# Mutating a nanobody against a lasso peptide biosynthesis protein

The starting design was a 115-residue nanobody (VHH) directed at a lasso peptide biosynthesis protein from Falsiroseomonas, possibly a single domain of it. All structures and outcomes here were computed, and none came from an assay.

Target sequence: MILAQARRFLETVWPEWHAERGRPLPAIPSTGTCGRSACFLQRVLAEAGQEARIRHGWFLAPGRPPARHAWVESTGLILDLTADQFGAPPLLGCPAPDARYRPGTDTADPSFQAARAVAVAAIWPRWQAATFLQSGGHPPG

Starting nanobody: QVQLQESGGGLVQPGGSLRLSCAASGSTSSILAMGWYRQPPGKQREWVATITSTGKTNYADSVKGRFAISRDNAKNTVYLQMNDLKPEDTAVYYCNAFQKLVLSWGQGTQVTVSS

Backbone model:
């Protein structure tokens, strides 16, 4: 439930993020959102008590060039809510390592990391309200 | 959805050992990982160990070499063998599982390490 809820919520957010950048909404709305979306998912898991971190690297698919990507790793699992931008399932979970994911450096530009955190903080009260209503006014768990 | 039941907690002296068990029941197909977390008194829940469906194990630094996670797939049960226990290992220990993309938690079992 938690990943499906997070994905459905992000689907309401992605048009706003594209509009902020002055870009038309892409045919696949998750396109270009993997950094912010991974940051959001990491926080969702952390608030649920689940150890998680953001990984950076490449997504590898047959017949496509490697694409720069960000995803979540949680204690040996790969969790990804934006792989549909590459033709993969919109909700993807699998044990690490997985042949579709090539880890790169974990260093990212600090200004990009700060901007991701700000973007996530801005939507966080909406996420809390959405999950609170679905749980009948009680926290999940 | 999977249901998780921990057992094996108790009171033990420093240097002692305990084995925790977590039995998964109900709809147990597609479990990607099972693991252990703990919540020390007055502190946030922290990760201890995880075993994935491929059998790979991962540990927090604070327990490496003292704790061992293992799995009995026939029983859908995960074990945490805890050796050389220390007072700082005192906590409520929770089992969790990722079944496909659903995160589930057990109710917890108390471990108290005290002389």
């Amino acid at each position: 439930m938690i990943l499906a809820q997070a994905r459905r919520f992000l689907e309401t957010v992605w048009p706003e993020w594209h509009a902020e950048r002055g870009r038309p909404l892409p045919a696949i709305p998750s396109t270009g959102t993997c950094g912010r979306s991974a940051c959001f998912l990491q926080r969702v898991l952390a608030e649920a008590g689940q150890e998680a971190r953001i990984r950076h690297g490449w997504f590898l698919a047959p017949g496509r060039p490697p694409a720069r990507h960000a995803w979540v790793e949680s204690t040996g699992l790969i969790l990804d809510l934006t792989a549909d931008q590459f033709g993969a399932p919109p909700l993807l979970g699998c044990p690490a390592p997985d042949a579709r994911y090539r880890p790169g450096t974990d260093t990212a530009d600090p200004s990009f990391q700060a901007a991701r955190a700000v973007a996530v903080a801005a939507i966080w009260p909406r996420w809390q309200a959405a999950t609170f209503l679905q749980s009948g006014g009680h926290p999940p768990g | 959805q999977v249901q998780l039941q921990e057992s094996g907690g108790g009171l033990v002296q420093p240097g002692g050992s305990l084995r925790l068990s977590c039995a998964a029941s109900g709809s147990t197909s597609s479990i990607l990982a099972m693991g252990w977390y703990r919540q020390p008194p007055g502190k946030q829940r922290e990760w201890v160990a995880t075993i994935t469906s491929t059998g790979k194990t991962n540990y927090a630094d604070s327990v490496k070499g003292r704790f061992a996670i293992s799995r009995d797939n026939a029983k859908n049960t995960v074990y945490l063998q805890m050796n050389d226990l220390k007072p700082e290992d005192t906590a409520v220990y929770y089992c969790n599982a990722f079944q496909k993309l659903v995160l589930s938690w057990g109710q917890g079992t108390q471990v108290t390490v005290s002389s």

Numbering runs sequentially along each chain, without an antibody scheme. The nanobody's CDR3 lay against the target's N-terminus and strand residues L77, L79, L91 and L92. CDR1 also reached target L77, while CDR2 met target T75, G76 and P95. The framework contributed through Y37, which hydrogen-bonded to target Q50 and the E51 backbone, and through W47 and W105. Each variant was compared with its parent, the best design up to that point.

## 1. Position 58

N was changed to S at position 58 in CDR2, where it had only grazed target T75 and G76. With this mutation, the binder was predicted to bind far less tightly. No reliable pose emerged, a loss that such faint contacts did not explain.

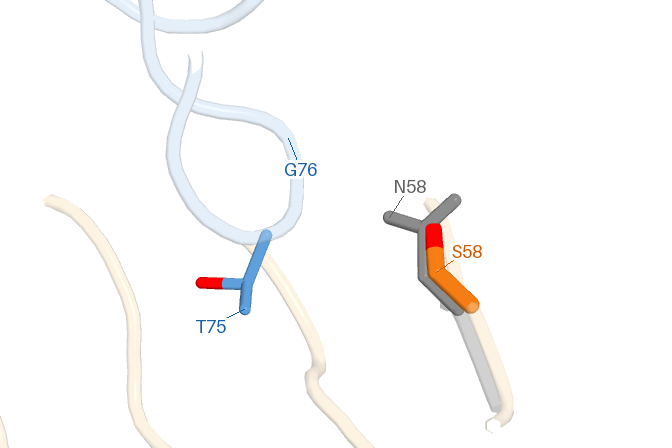
N to S at position 58 beside target T75 and G76, with the old side chain gray, the new one orange and target residues blue. The close-ups each come from a single predicted structure, whose polar contacts are dashed; the text goes by what most predictions agree on, which may be fewer bonds.

## 2. Positions 32, 53 and 101

The mutations were L to E at position 32, S to A at 53 and L to I at 101. L32 had rested on target L77 and G93, S53 had brushed target P95, and L101 had met target L3, L91 and L92. The modelled complex was much weaker, with no settled arrangement. A charge beside target L77 may have been costly, though it was not tested alone.

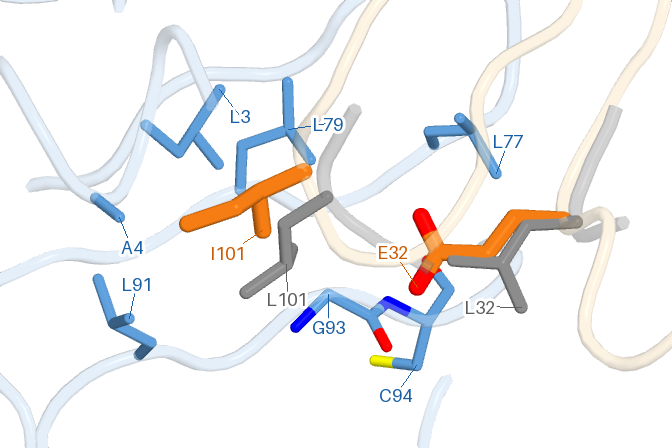
L to I at 101 and L to E at 32, laid onto the parent's pose near target L3, L77 and L91.

## 3. Positions 98 and 101

In CDR3, F became M at position 98 and L became F at 101. F98 had contacted target L3, Q50, L77 and L79, and L101 target L3, L91 and L92. The pair made a better predicted binder, which became the parent.

M98 kept only target L77. F101 retained the leucine's partners, added target G93 and formed a main-chain hydrogen bond with target I2, while binder T52 gained target P95. The ring may have covered the hydrophobic patch more fully, but neither mutation was isolated.

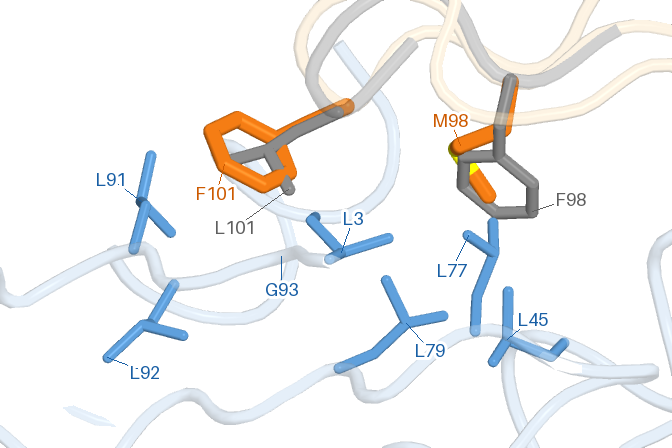
L to F at 101 and F to M at 98 among target L3, L77, L79, L91 and L92.

## 4. Positions 101, 102 and 103

This variant carried F to L at position 101, V to S at 102 and L to K at 103. F101 had covered the patch around target L91, V102 had touched target M1, and L103 target Q50. Predicted binding was greatly diminished, and the pose became uncertain. Shrinking the ring while making its neighbors polar probably removed too much greasy surface.

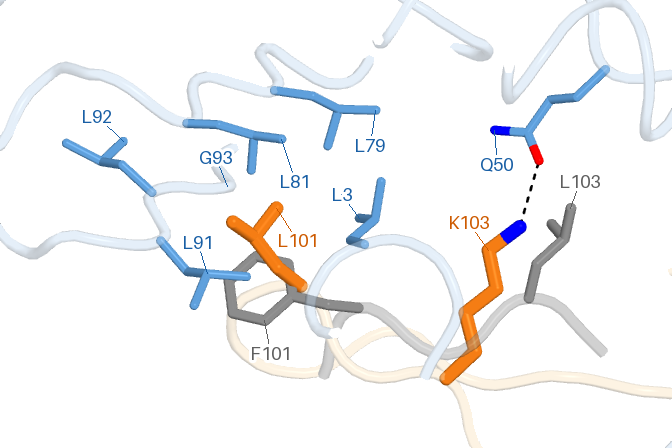
F to L at 101 and L to K at 103 near target L3, Q50 and L91.

## 5. Positions 50, 52 and 96

T became M at position 50, T became D at 52, and N became T at 96. T50 had hydrogen-bonded to target T75 and N96 to target Q50, while T52 lay against target G76 and P95. The calculations indicated a large loss of affinity, with no dependable placement. Disturbing both polar anchors could have been responsible, as could the new charge.

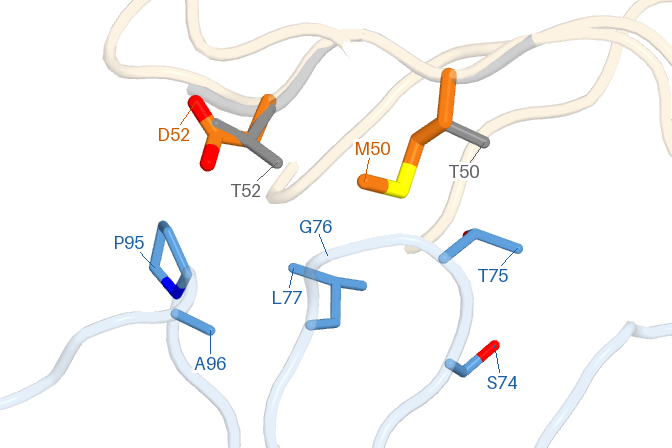
T to D at 52 and T to M at 50, laid onto the parent's pose by target T75, G76 and P95.

## 6. Positions 56 and 96

K was changed to D at position 56, which had skimmed target A96 and P97, and N to W at 96, the partner of target Q50. The binder was expected to hold the target far less tightly, and could not be positioned reliably. Tryptophan may have been too bulky for the asparagine's site, although the charge reversal confounded that reading.

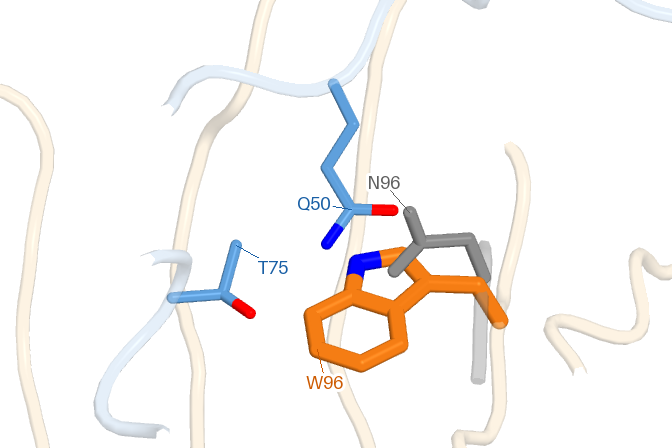
N to W at 96 with target Q50 and T75.

## 7. Position 58

N to Y at position 58 replaced the residue at the fringe of target T75 and G76. When it was introduced, the computed complex was much weaker. Tyrosine found no consistent partner on the target. Since a smaller and a larger residue had both fared badly, the asparagine's particular geometry may have mattered.

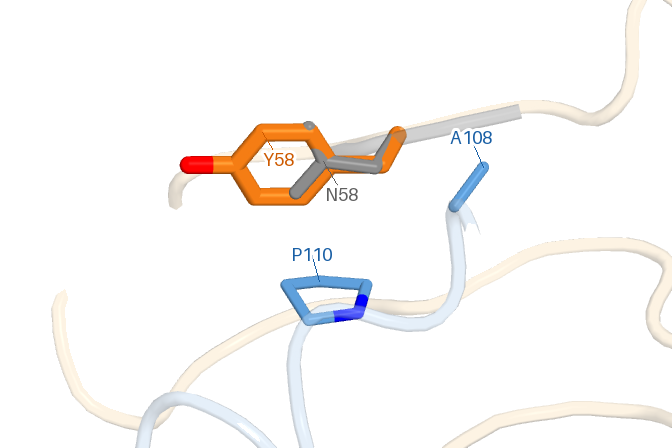
N to Y at 58, with the parent laid onto the new pose near target A108 and P110.

## 8. Positions 50, 52 and 101

The mutations were T to K at position 50, T to V at 52 and F to M at 101. The old residues had contacted target T75, target G76 and P95, and the patch around target L91, respectively. The variant was a far poorer predicted binder, lacking a credible pose. A long, charged lysine plausibly misfit the threonine's site, but the other mutations could have contributed.

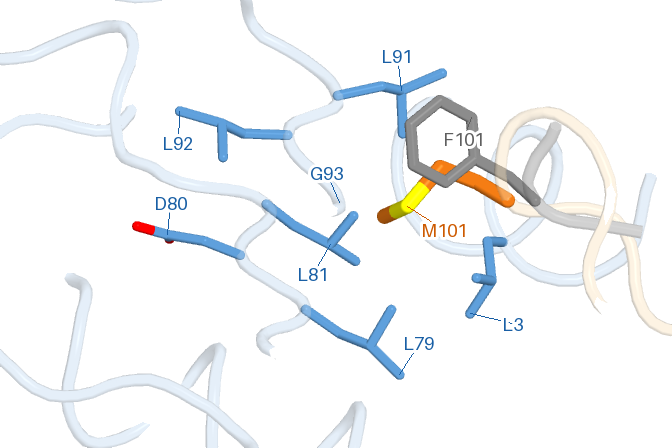
F to M at 101 near target L3, L91, L92 and G93.

## 9. Position 32

L became H at position 32 in CDR1, where it had leaned on target L77 and G93. Modelled binding was sharply diminished, and no trustworthy complex formed. A rigid, polar ring presumably suited this nonpolar spot less well than leucine.

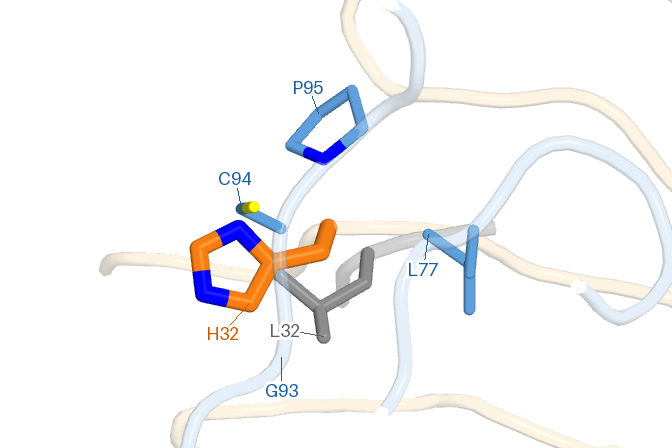
L to H at 32 beside target L77 and G93.

## 10. Positions 58, 96 and 98

This variant combined N to Y at position 58, N to S at 96 and M to I at 98. N58 had bordered target T75 and G76, N96 had bonded to target Q50, and M98 had touched target L77. A large drop in affinity was predicted, with the binding mode unresolved. The tyrosine had been damaging alone, so little could be inferred about the others.

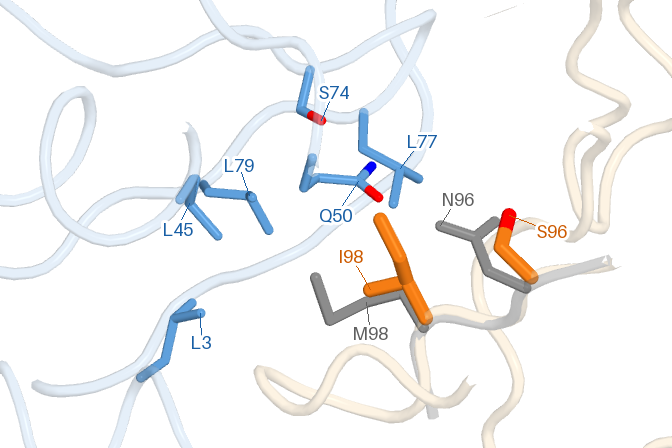
M to I at 98 and N to S at 96, laid onto the parent's pose near target Q50, L77 and L79.

## 11. Position 52

T was changed to N at position 52, which had sat against target G76 and P95. The binder appeared in the models to bind far less tightly and had no well-defined pose. An amide was probably a poor match for the nonpolar faces of glycine and proline.

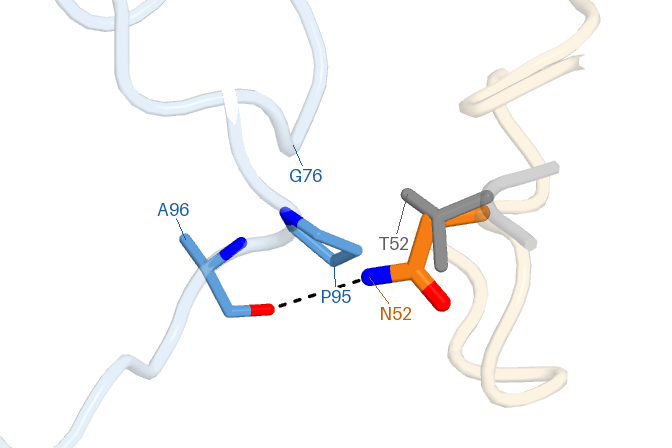
T to N at 52 next to target G76 and P95.

## 12. Position 52

T was changed to L at position 52, again opposite target G76 and P95. The predicted complex was tighter, and this variant became the parent.

L52 kept both contacts and extended to target L77, while binder N58 gained a hydrogen bond to the target's T75 backbone. Together with the asparagine result, this suggested that the site rewarded a longer side chain if it was hydrophobic.

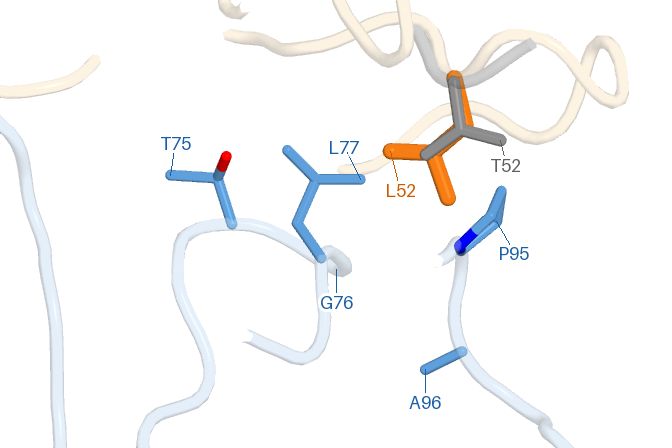
T to L at 52 with target G76, L77 and P95.

## 13. Positions 54 and 101

T became L at position 54, a contact of target P95, and F became D at 101. In this parent, F101 had covered target L3, L91, L92 and G93 and formed a main-chain bond with target M1. The result was a much poorer predicted binder with no firm placement. Burying a carboxylate among leucines was the likelier, though unproven, cause.

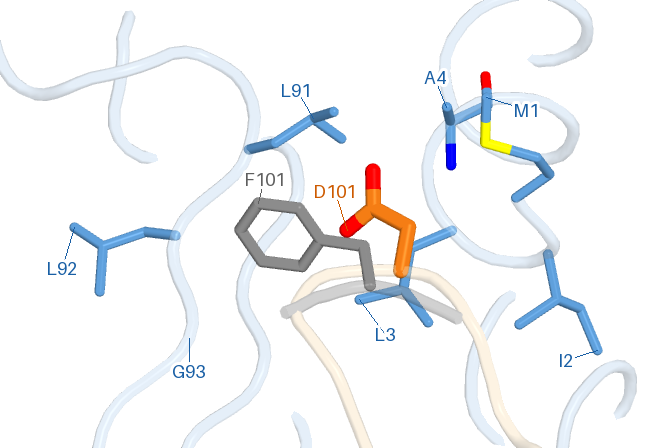
F to D at 101, laid onto the parent's pose by target L3, L91 and L92.

## 14. Positions 32 and 58

The mutations were L to F at position 32, which had met target L77 and G93, and N to R at 58, which had bonded to the target's T75 backbone. Computed binding fell steeply, leaving no convincing pose. Either larger side chain might have crowded the interface.

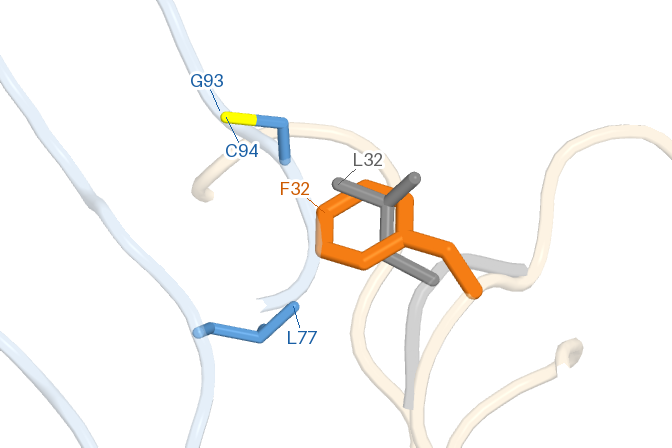
L to F at 32, laid onto the parent's pose near target L77 and G93.

## 15. Positions 32, 50 and 52

L became F at position 32, T became D at 50, and L became G at 52. Both leucines had touched target L77, and T50 had bonded to target T75. Affinity was expected to be far lower, and the docking was indeterminate. Glycine removed the side chain that had helped earlier, one plausible cause among several.

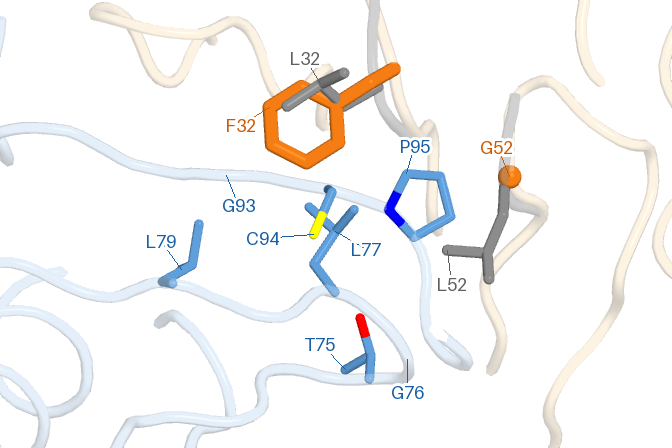
L to G at 52 and L to F at 32, laid onto the parent's pose near target G76, L77 and P95.

## 16. Positions 52, 53 and 101

This variant carried L to G at position 52, S to P at 53 and F to Y at 101. L52 had spanned target G76, L77 and P95, S53 had grazed target P95, and F101 had covered the patch around target L91. Binding was predicted to be far looser, with no reliable geometry. Adjacent glycine and proline may have distorted CDR2, so tyrosine could not be judged separately.

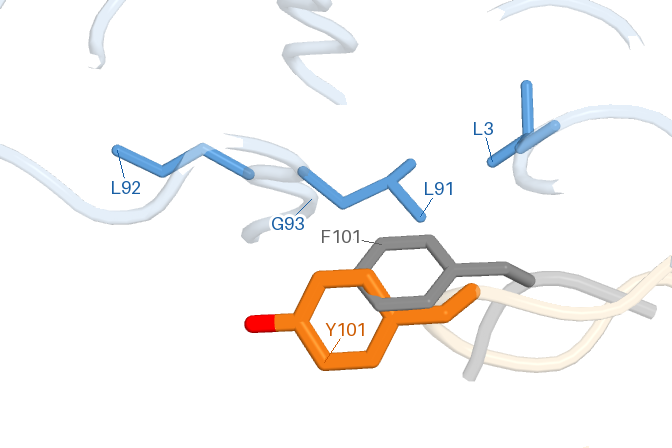
F to Y at 101 among target L3, L91, L92 and G93.

## 17. Position 103

L was changed to F at position 103 in CDR3, where it had touched target Q50. The modelled complex was weaker, and the parent was retained.

F103 additionally reached target L45 and L79, and binder W105 gained target Q50, but binder L32 lost target L77. The ring may have shifted the binder at a cost that outweighed its new contacts.

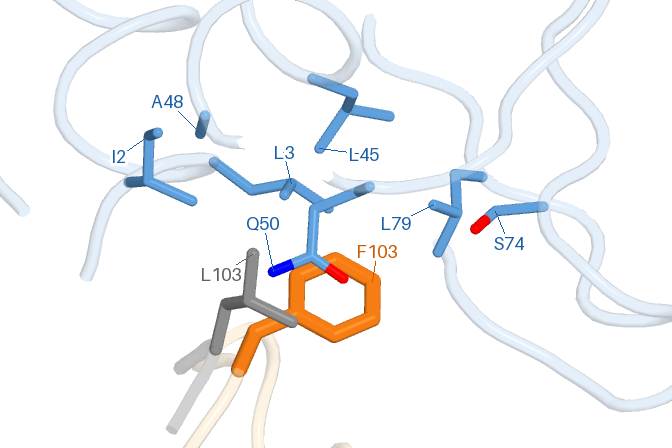
L to F at 103 near target L45, Q50 and L79.

## 18. Positions 98, 102 and 103

M became F at position 98, V became E at 102, and L became F at 103. The old residues had contacted target L77, M1 and Q50, respectively. The combination made a better predicted binder and was kept.

F98 met target L3, L77 and L79, and F103 target L45, Q50, L77 and L79. E102 stayed against target M1 and hydrogen-bonded to the backbone of M1 and I2. Binder W105 gained target Q50, while binder L32 lost both its contacts. Because F103 alone had been unfavorable, the gain presumably required the restored ring at 98, the glutamate, or both.

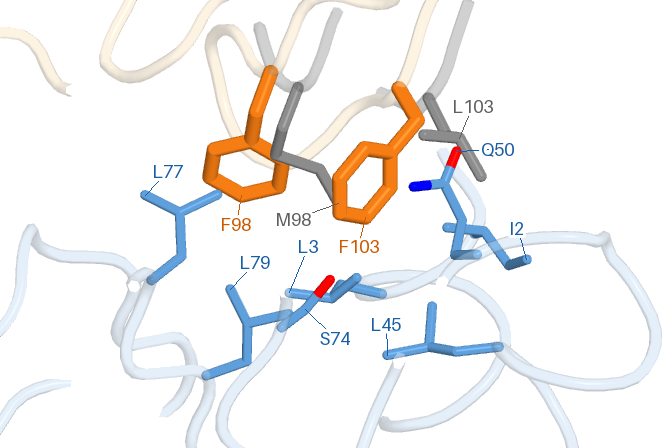
L to F at 103 and M to F at 98 among target L3, L45, L77 and L79.

## What the predictions favored

Variant 18 was the best design, with a confidently modelled interface and far better predicted binding than the start. Its net mutations were T to L at position 52, L to F at 101, V to E at 102 and L to F at 103.

Final nanobody: QVQLQESGGGLVQPGGSLRLSCAASGSTSSILAMGWYRQPPGKQREWVATILSTGKTNYADSVKGRFAISRDNAKNTVYLQMNDLKPEDTAVYYCNAFQKFEFSWGQGTQVTVSS

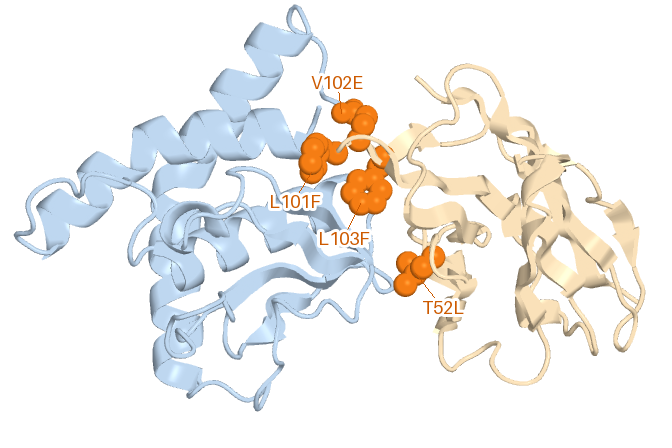
The final complex, with the target pale blue, the binder pale orange and side chains that differ from the start as orange spheres.

The predictions favored phenylalanines at binder positions 98, 101 and 103, together covering target L3, L45, L77, L79, L91 and L92, with glutamate at 102 bonding to the N-terminal backbone. That support applied to the combination. The clearest single gain was leucine at 52, against target G76, L77 and P95.

Around this core, the best design kept binder Y37 and N96 bonded to target Q50, with T50 and N58 at target T75. Binder W47 and W105 also made contact but were never varied.

The predictions disfavored asparagine at 52, histidine at 32, serine or tyrosine at 58, and phenylalanine at 103 on its own. Less certainly, since these came only in combinations, they argued against charges facing the target's leucines, glycine at 52, and replacing T50 or N96.